The target is small ribosomal subunit protein bS20 from the Patescibacteria group.

Target sequence: MPITKSAKKALRQNKRRRQRNLRQLNAMREIIKKIRKLVDENKKAAEGEPRQGREEALKLLPQAYKVIDKTAKIGVIKRNNAARKKSRLTKLISRGSSETAPKQS

Starting nanobody, numbered sequentially along the chain: QVQLVESGGGLVQPGGSLRLSCAASGSTDIFNNMGWYRQAPGEQRESVASMTSDGDADYADSVKGRFTISRDNAKNTVALQMNSLKPEDTAVYYCHAFRVRDGKLDRYWGQGTQVTVSS

A model of the two together, with the target as the first chain:
Amino acid sequence: MPITKSAKKALRQNKRRRQRNLRQLNAMREIIKKIRKLVDENKKAAEGEPRQGREEALKLLPQAYKVIDKTAKIGVIKRNNAARKKSRLTKLISRGSSETAPKQS
Amino acid sequence: QVQLVESGGGLVQPGGSLRLSCAASGSTDIFNNMGWYRQAPGEQRESVASMTSDGDADYADSVKGRFTISRDNAKNTVALQMNSLKPEDTAVYYCHAFRVRDGKLDRYWGQGTQVTVSS
């Protein structure tokens, strides 16, 4: 008896689900990375230059929350992990600026 | 509907202490972040301290070790204990809160309370 059409369909569905999960995971990583880059640009702004990265990162925060929550909803990460990522992003954006000399570039 | 009301500002000598308090009204939901900003004359408003709803605190380097932030989520309040105050801490202090829900960022500011550290 050859391998049934049901077994082949299940294999294709598993591959599609894995690809969907990877796309969602990558989307989450990309939005978090973008926010971190914007915050880093804000910290590295030269004295006297506008510091806009924090405000831009704040504008992205709702999208980041939505992507993180969806990643948890489909089971790629646990709900506790999603809560921690959202909290850490919020903390990252909310940090006060330091007036001290810049860190080593 | 959401209003943030600060209290506890005033005039204090260097080395003194003050406790700021902020209460949020008009919302039963917990804010994702509550905290304090300050603005000295001629300067931009800067973050001083903040706390997420799960208790993670963050501080500006200039106040770390001297200021302590706390929240009471049941009362929707945030407080800032300010010790070892310096003249550089002189500013208007603003309560700030934000909430992210359904793809929206809602930000709220208090009216501000003056803190003056002077001999």
């Amino acid at each position: 008896m050859p391998i049934t059409k049901s077994a082949k369909k299940a294999l294709r569905q598993n591959k599609r689900r894995r690809q969907r999960n990877l796309r969602q995971l990558n989307a989450m990583r990309e939005i978090i990375k973008k926010i971190r880059k914007l915050v880093d640009e804000n910290k590295k702004a030269a004295e006297g230059e506008p510091r806009q990265g924090r405000e831009e990162a704040l504008k992205l925060l709702p999208q980041a929350y939505k992507v993180i929550d969806k990643t948890a909803k489909i089971g790629v990460i646990k709900r506790n992990n999603a809560a921690r990522k959202k909290s850490r992003l919020t903390k990252l954006i909310s940090r006060g600026s330091s007036e001290t000399a810049p860190k080593q570039s | 509907q959401v209003q943030l009301v600060e209290s506890g500002g005033g005039l204090v000598q260097p080395g003194g202490s003050l406790r700021l308090s902020c209460a949020a009204s008009g919302s039963t939901d917990i804010f994702n972040n509550m905290g304090w900003y300050r603005q000295a004359p001629g300067e931009q408003r800067e973050s001083v301290a903040s706390m997420t709803s799960d208790g993670d605190a963050d501080y500006a380097d200039s106040v770390k070790g001297r200021f302590t932030i706390s929240r009471d989520n049941a009362k929707n309040t945030v407080a800032l204990q300010m010790n070892s105050l310096k003249p550089e801490d002189t500013a208007v202090y603003y309560c700030h809160a934000f909430r992210v829900r359904d793809g929206k960022l809602d930000r709220y500011w208090g009216q501000g309370t003056q803190v003056t550290v002077s001999s």

All structures, and all gains and losses in binding, come from prediction rather than measurement.

Q: With the starting nanobody as the template, how does a candidate carrying N33H, S50W, D58N and L105Y fare?

A: It is a predicted loss. In the template, Asn33 rests on target Thr90, Ser50 grazes Ser94, Asp58 lies against Lys91 and Arg95, and Leu105 covers Leu58 and Pro62. Bulkier rings might crowd these sites, but the candidate cannot be placed reliably, so the cause stays open.

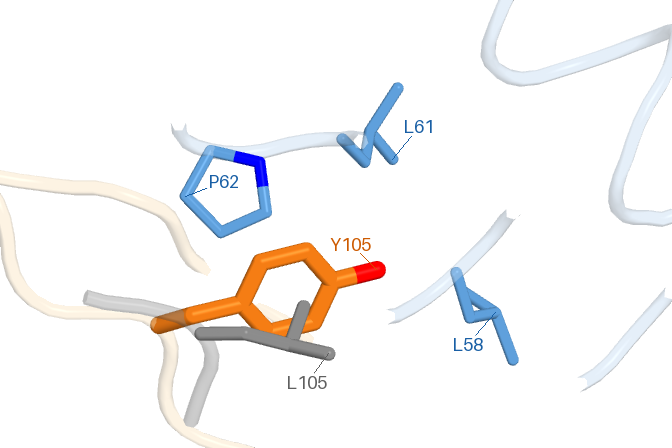
L105Y, overlaid on the template's pose near target Leu58, Leu61 and Pro62, with the old side chain gray, the new one orange and the target blue. Throughout, dashed lines are the polar contacts of just the one model drawn; a bond that most other predictions lack is treated as absent in the text.

Q: What does D54N do in CDR2?

A: It brings a predicted gain and becomes the template. Binder Asp54 hydrogen-bonds to target Ser87, whereas neutral Asn54 only rests against it. The nanobody shifts: framework Tyr37 and Arg45 form hydrogen bonds to target Ser97 and Glu99, while Arg107 loses its salt bridge to target Glu55. The benefit may come from this repositioning.

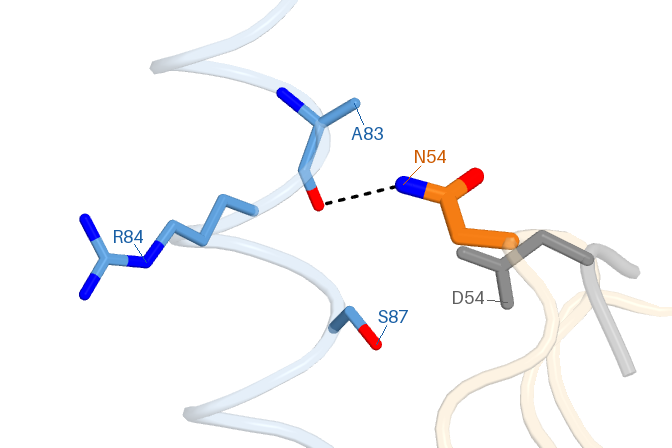
D54N beside target Ala83, Arg84 and Ser87.

Q: What follows from N32P, N33L, N54D and R107Q together?

A: A large predicted loss, with no dependable model of the complex. The changes replace binder Asn32 against target Tyr65, Asn33 at Thr90 and Ser94, Asn54 at Ser87, and Arg107, now paired with Glu99. Proline could strain CDR1 and glutamine cannot form a salt bridge, but neither effect is isolated.

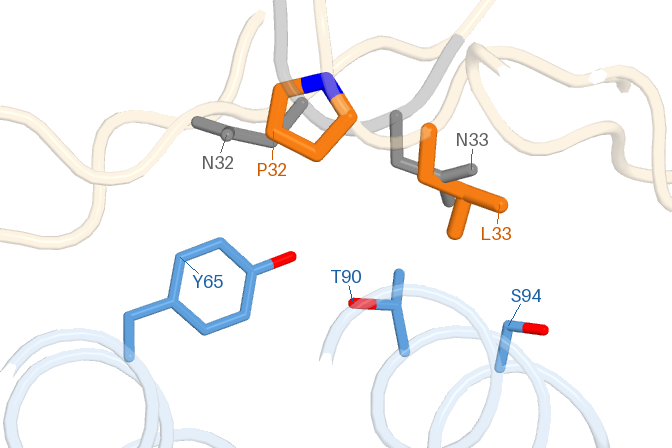
N33L and N32P with target Tyr65, Thr90 and Ser94.

Q: How do N33T and N54S compare with the template?

A: They give a predicted loss, and the nanobody sits differently. Binder Thr33 retains the hydrogen bond to target Ser94 but leaves Thr90, while Ser54 leaves Ser87 and only brushes Lys91. These shorter side chains may cover the helix less well.

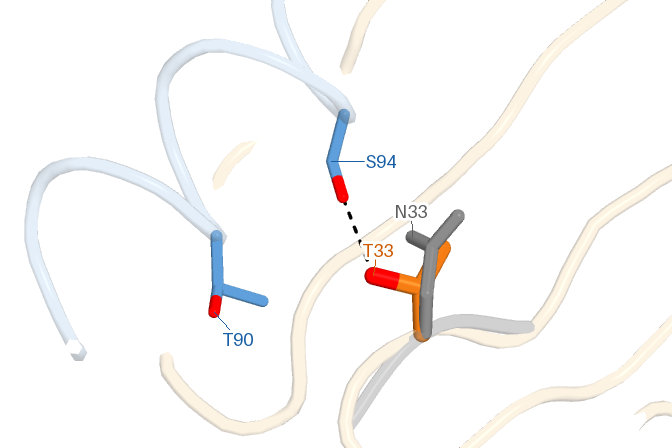
N33T near target Thr90 and Ser94, with the template overlaid on the new pose.

Q: And the pair N33L and N54D?

A: The result is a predicted loss. Binder Leu33 lies against target Thr90 and Ser94 but cannot hydrogen-bond through its side chain. Asp54 restores the bond to target Ser87, and Tyr37 trades target Ser97 for Arg54. This partial return to the starting contacts may undo the earlier benefit.

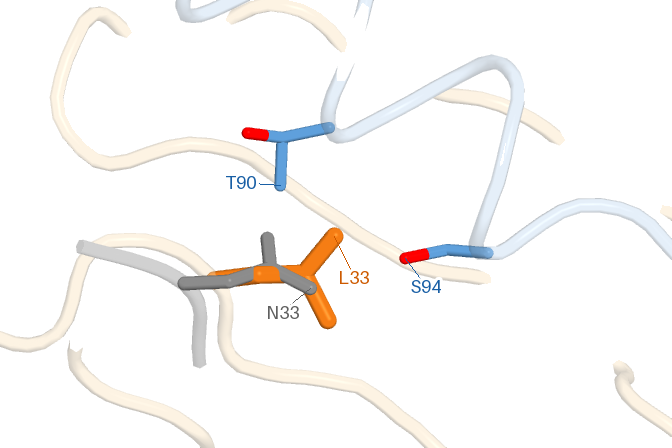
N33L beside target Thr90 and Ser94.

Q: What happens when N33L accompanies T52P, A57P and F98I?

A: This candidate shows a predicted gain and becomes the template. Binder Leu33 spans target Thr90, Lys91 and Ser94. Pro52 gives up threonine's hydrogen bond to target Ser87 and nestles against Ser87 and Lys91, while Pro57 loses alanine's backbone bond to Lys91. In CDR3, Ile98 keeps target Thr90 but drops Leu61.

Nonpolar contact along the helix and a stiffer CDR2 could outweigh the lost bonds, though framework contacts also rearrange and no single change can take the credit.

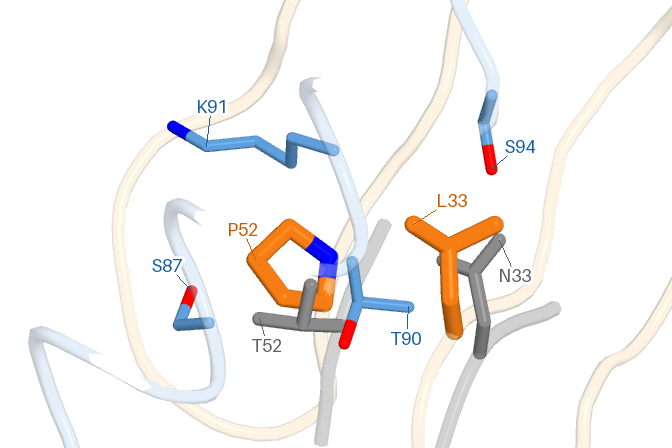
N33L and T52P against target Ser87, Thr90, Lys91 and Ser94.

Q: What is the effect of N32D in CDR1 with R107E in CDR3?

A: A predicted gain, so both enter the template. Binder Asp32 stays against target Tyr65. Glu107 forms a salt bridge with target Arg54, although it sits near the like-charged Glu55, arginine's former partner. Binder Asp56 also gains a salt bridge to target Lys91, and His96 a hydrogen bond to Arg54. A more negative binder plausibly suits this lysine- and arginine-rich target, but the two changes are not separated.

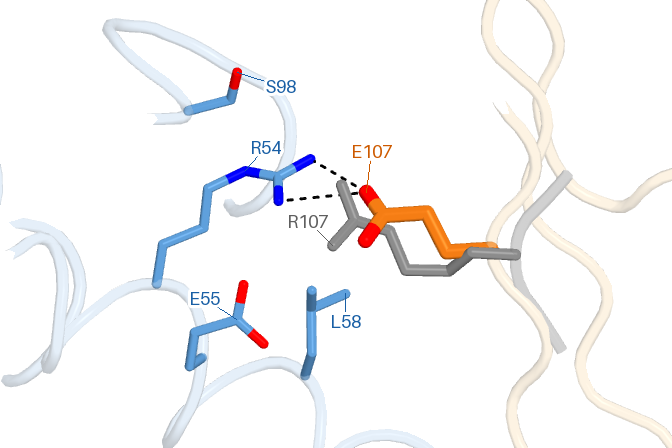
R107E among target Arg54, Glu55, Leu58 and Ser98.

Q: Do I30T and D56S make a difference?

A: Predicted binding is about the same, and the template stays. Binder position 30 has no lasting target contact with either residue. Ser56 keeps the backbone bond to target Lys91 and replaces the salt bridge with a hydrogen bond, so a neutral polar group seems sufficient.

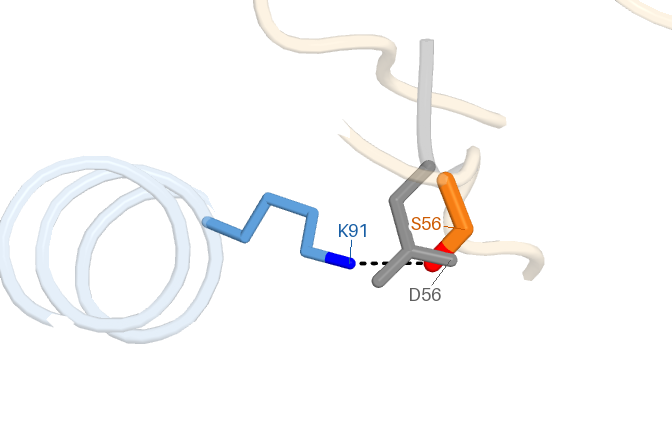
D56S beside target Lys91.

Q: What does N54D do alone on this template?

A: The prediction hardly moves. Binder Asn54 now only skims target Ser87, and Asp54 hydrogen-bonds to it without evident benefit. The earlier preference for asparagine apparently depends on the surrounding interface.

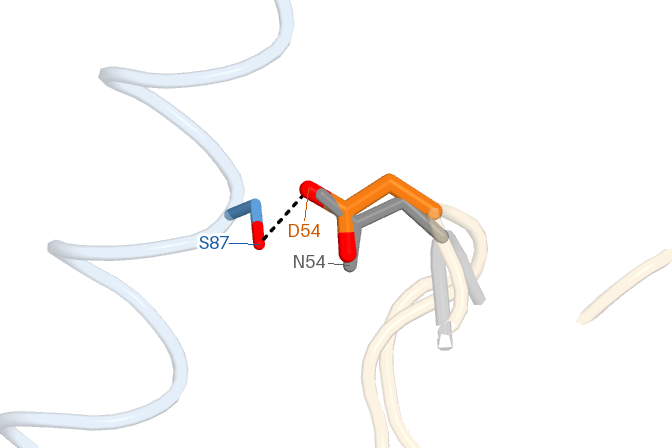
N54D beside target Ser87.

Q: What about D29E in CDR1?

A: There is no clear predicted gain or loss. Neither acid holds a contact with the target, and the charge is preserved, which probably explains the tie.

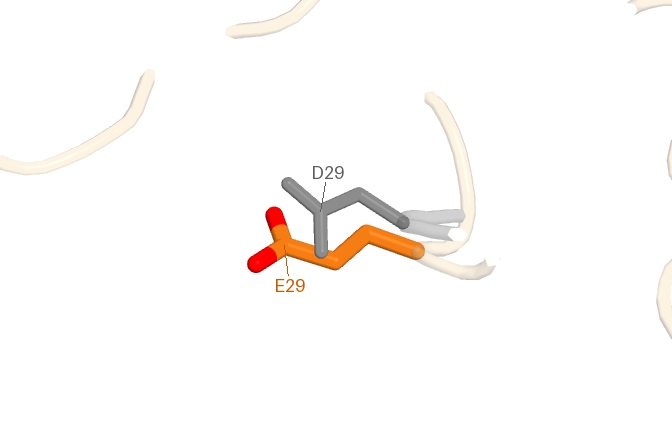
D29E, with no target residue close enough to be drawn.

Q: How do N54D and D56S behave in combination?

A: The candidate is level with the template in predicted binding. Binder Asp54 hydrogen-bonds to target Ser87, and Ser56 to Lys91, against which Asp58 now also rests. CDR2 seems to tolerate moving the negative charge between these positions.

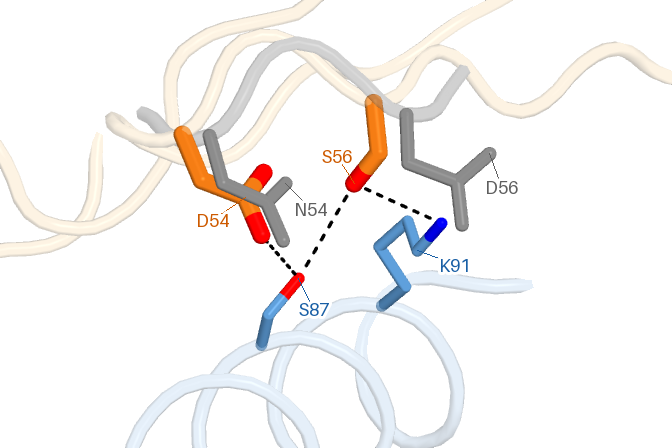
D56S and N54D with target Ser87 and Lys91.

Q: How does K104V in CDR3 fare?

A: Predicted binding is essentially unchanged. Lysine and valine both sit at the fringe of target Pro62, probably too distant for a nonpolar side chain to help. Binder His96 loses its bond to target Arg54 at no apparent cost.

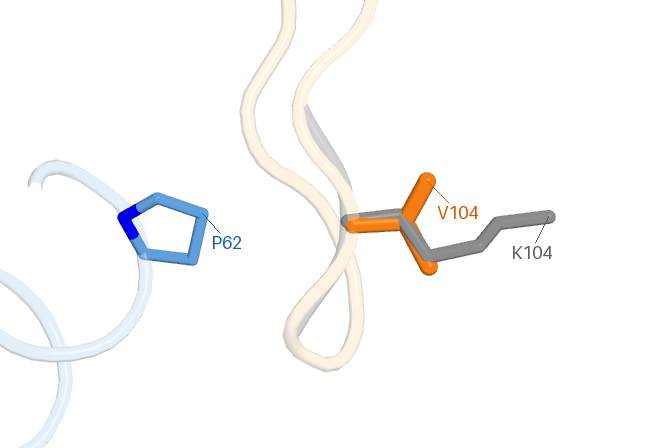
K104V near target Pro62.

Q: What comes of D32Y, N54H, V100W and K104A?

A: They produce a large predicted loss, and the binding arrangement becomes uncertain. In the template, Val100 fits against target Leu61, Pro62 and Tyr65, and Asp32 also meets Tyr65. Tryptophan and tyrosine might overfill this shared patch. Binder positions 54 and 104 make only glancing contacts, so they are less likely, though possible, causes.

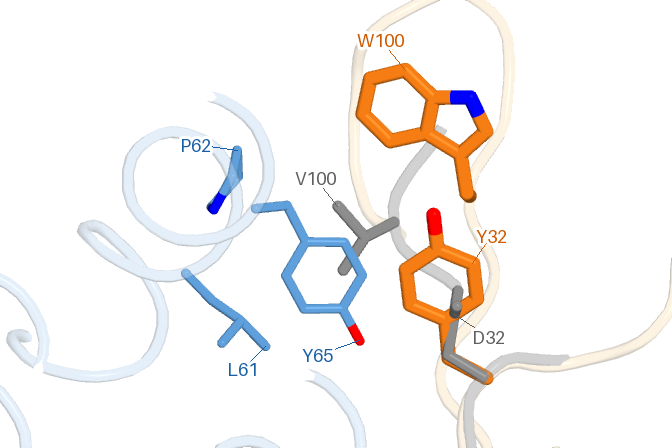
V100W and D32Y, overlaid on the template's pose near target Leu61, Pro62 and Tyr65.

Q: What does N54F do?

A: It is neutral in the prediction. Binder Phe54 reaches target Ala83 and Arg84, and its backbone hydrogen-bonds to Ser87, while Asp56 loses its salt bridge to target Lys91. There seems to be room for a ring, but no net reward.

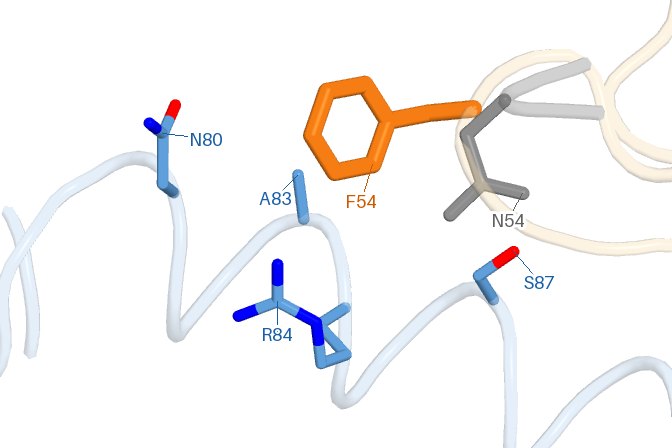
N54F with target Asn80, Ala83, Arg84 and Ser87.

Q: And E107W?

A: Predicted binding holds roughly steady, so the template is kept. Binder Trp107 gives up the salt bridge to target Arg54, removes the like-charge pairing with Glu55, and lies against Leu58 and Ser94. These effects may cancel, and the salt bridge appears dispensable.

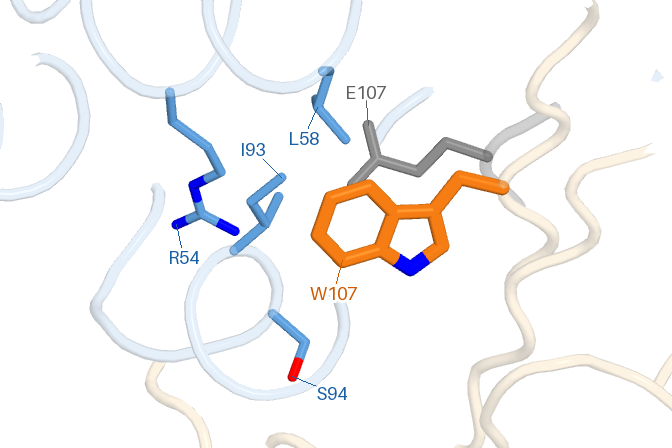
E107W among target Arg54, Leu58, Ile93 and Ser94.

Q: How does a candidate with L33F, S50K, P57R and H96N compare?

A: It suffers a large predicted loss, and no trustworthy placement emerges. Template residues Leu33, Ser50 and Pro57 all border target Lys91, and His96 bonds to Arg54. Added positive charges could repel Lys91 and phenylalanine could crowd Thr90, though the individual effects are unknown.

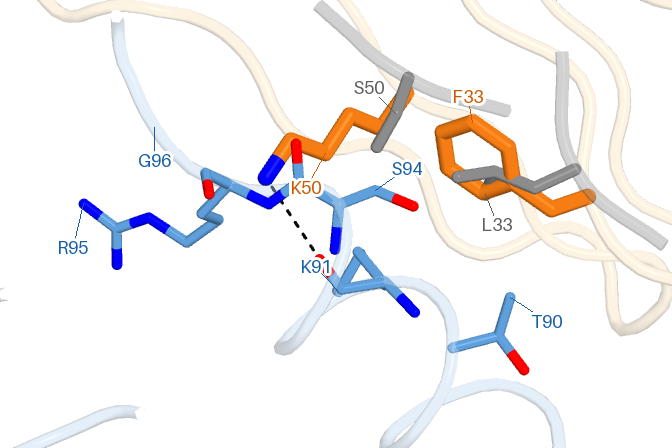
L33F and S50K near target Thr90, Lys91, Ser94, Arg95 and Gly96.

The best design carries N32D, N33L, T52P, D54N, A57P, F98I and R107E. It shows a large predicted gain over the start, with moderate confidence in the modelled interface.

Final sequence: QVQLVESGGGLVQPGGSLRLSCAASGSTDIFDLMGWYRQAPGEQRESVASMPSNGDPDYADSVKGRFTISRDNAKNTVALQMNSLKPEDTAVYYCHAIRVRDGKLDEYWGQGTQVTVSS

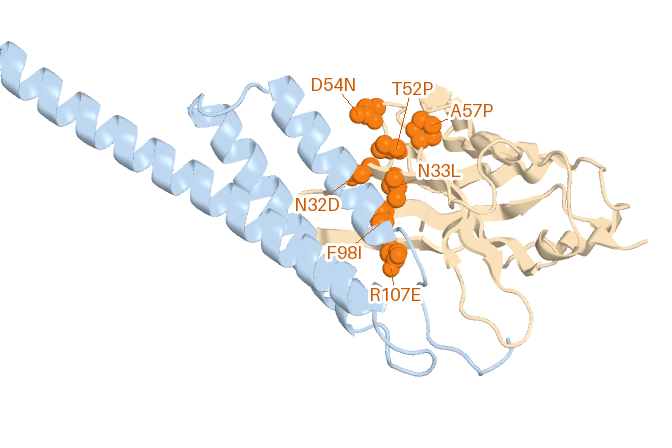
The final complex, with the target pale blue, the binder pale orange and side chains that differ from the start as orange spheres.

The predictions favor compact nonpolar side chains against this target's helices: binder Leu33, Pro52 and Ile98 around target Ser87, Thr90 and Lys91, and Val100 and Leu105 over Leu58, Leu61, Pro62 and Tyr65. Framework Tyr37, Gln44, Arg45 and Ser47 supply hydrogen bonds along target Ser94 to Ser98, many through backbone atoms.

Acidic binder residues at 56, 58 and 107 meet target Lys91, Arg95 and Arg54, although serine serves at 56 and tryptophan at 107. In the final setting, binder position 54 accepts asparagine, aspartate or phenylalanine, and the changes tried at 29, 30 and 104 offer little. The predictions disfavor combinations that put bulky rings at binder positions 33, 100 or 105, or positive charge near target Lys91, though these changes appear only in groups.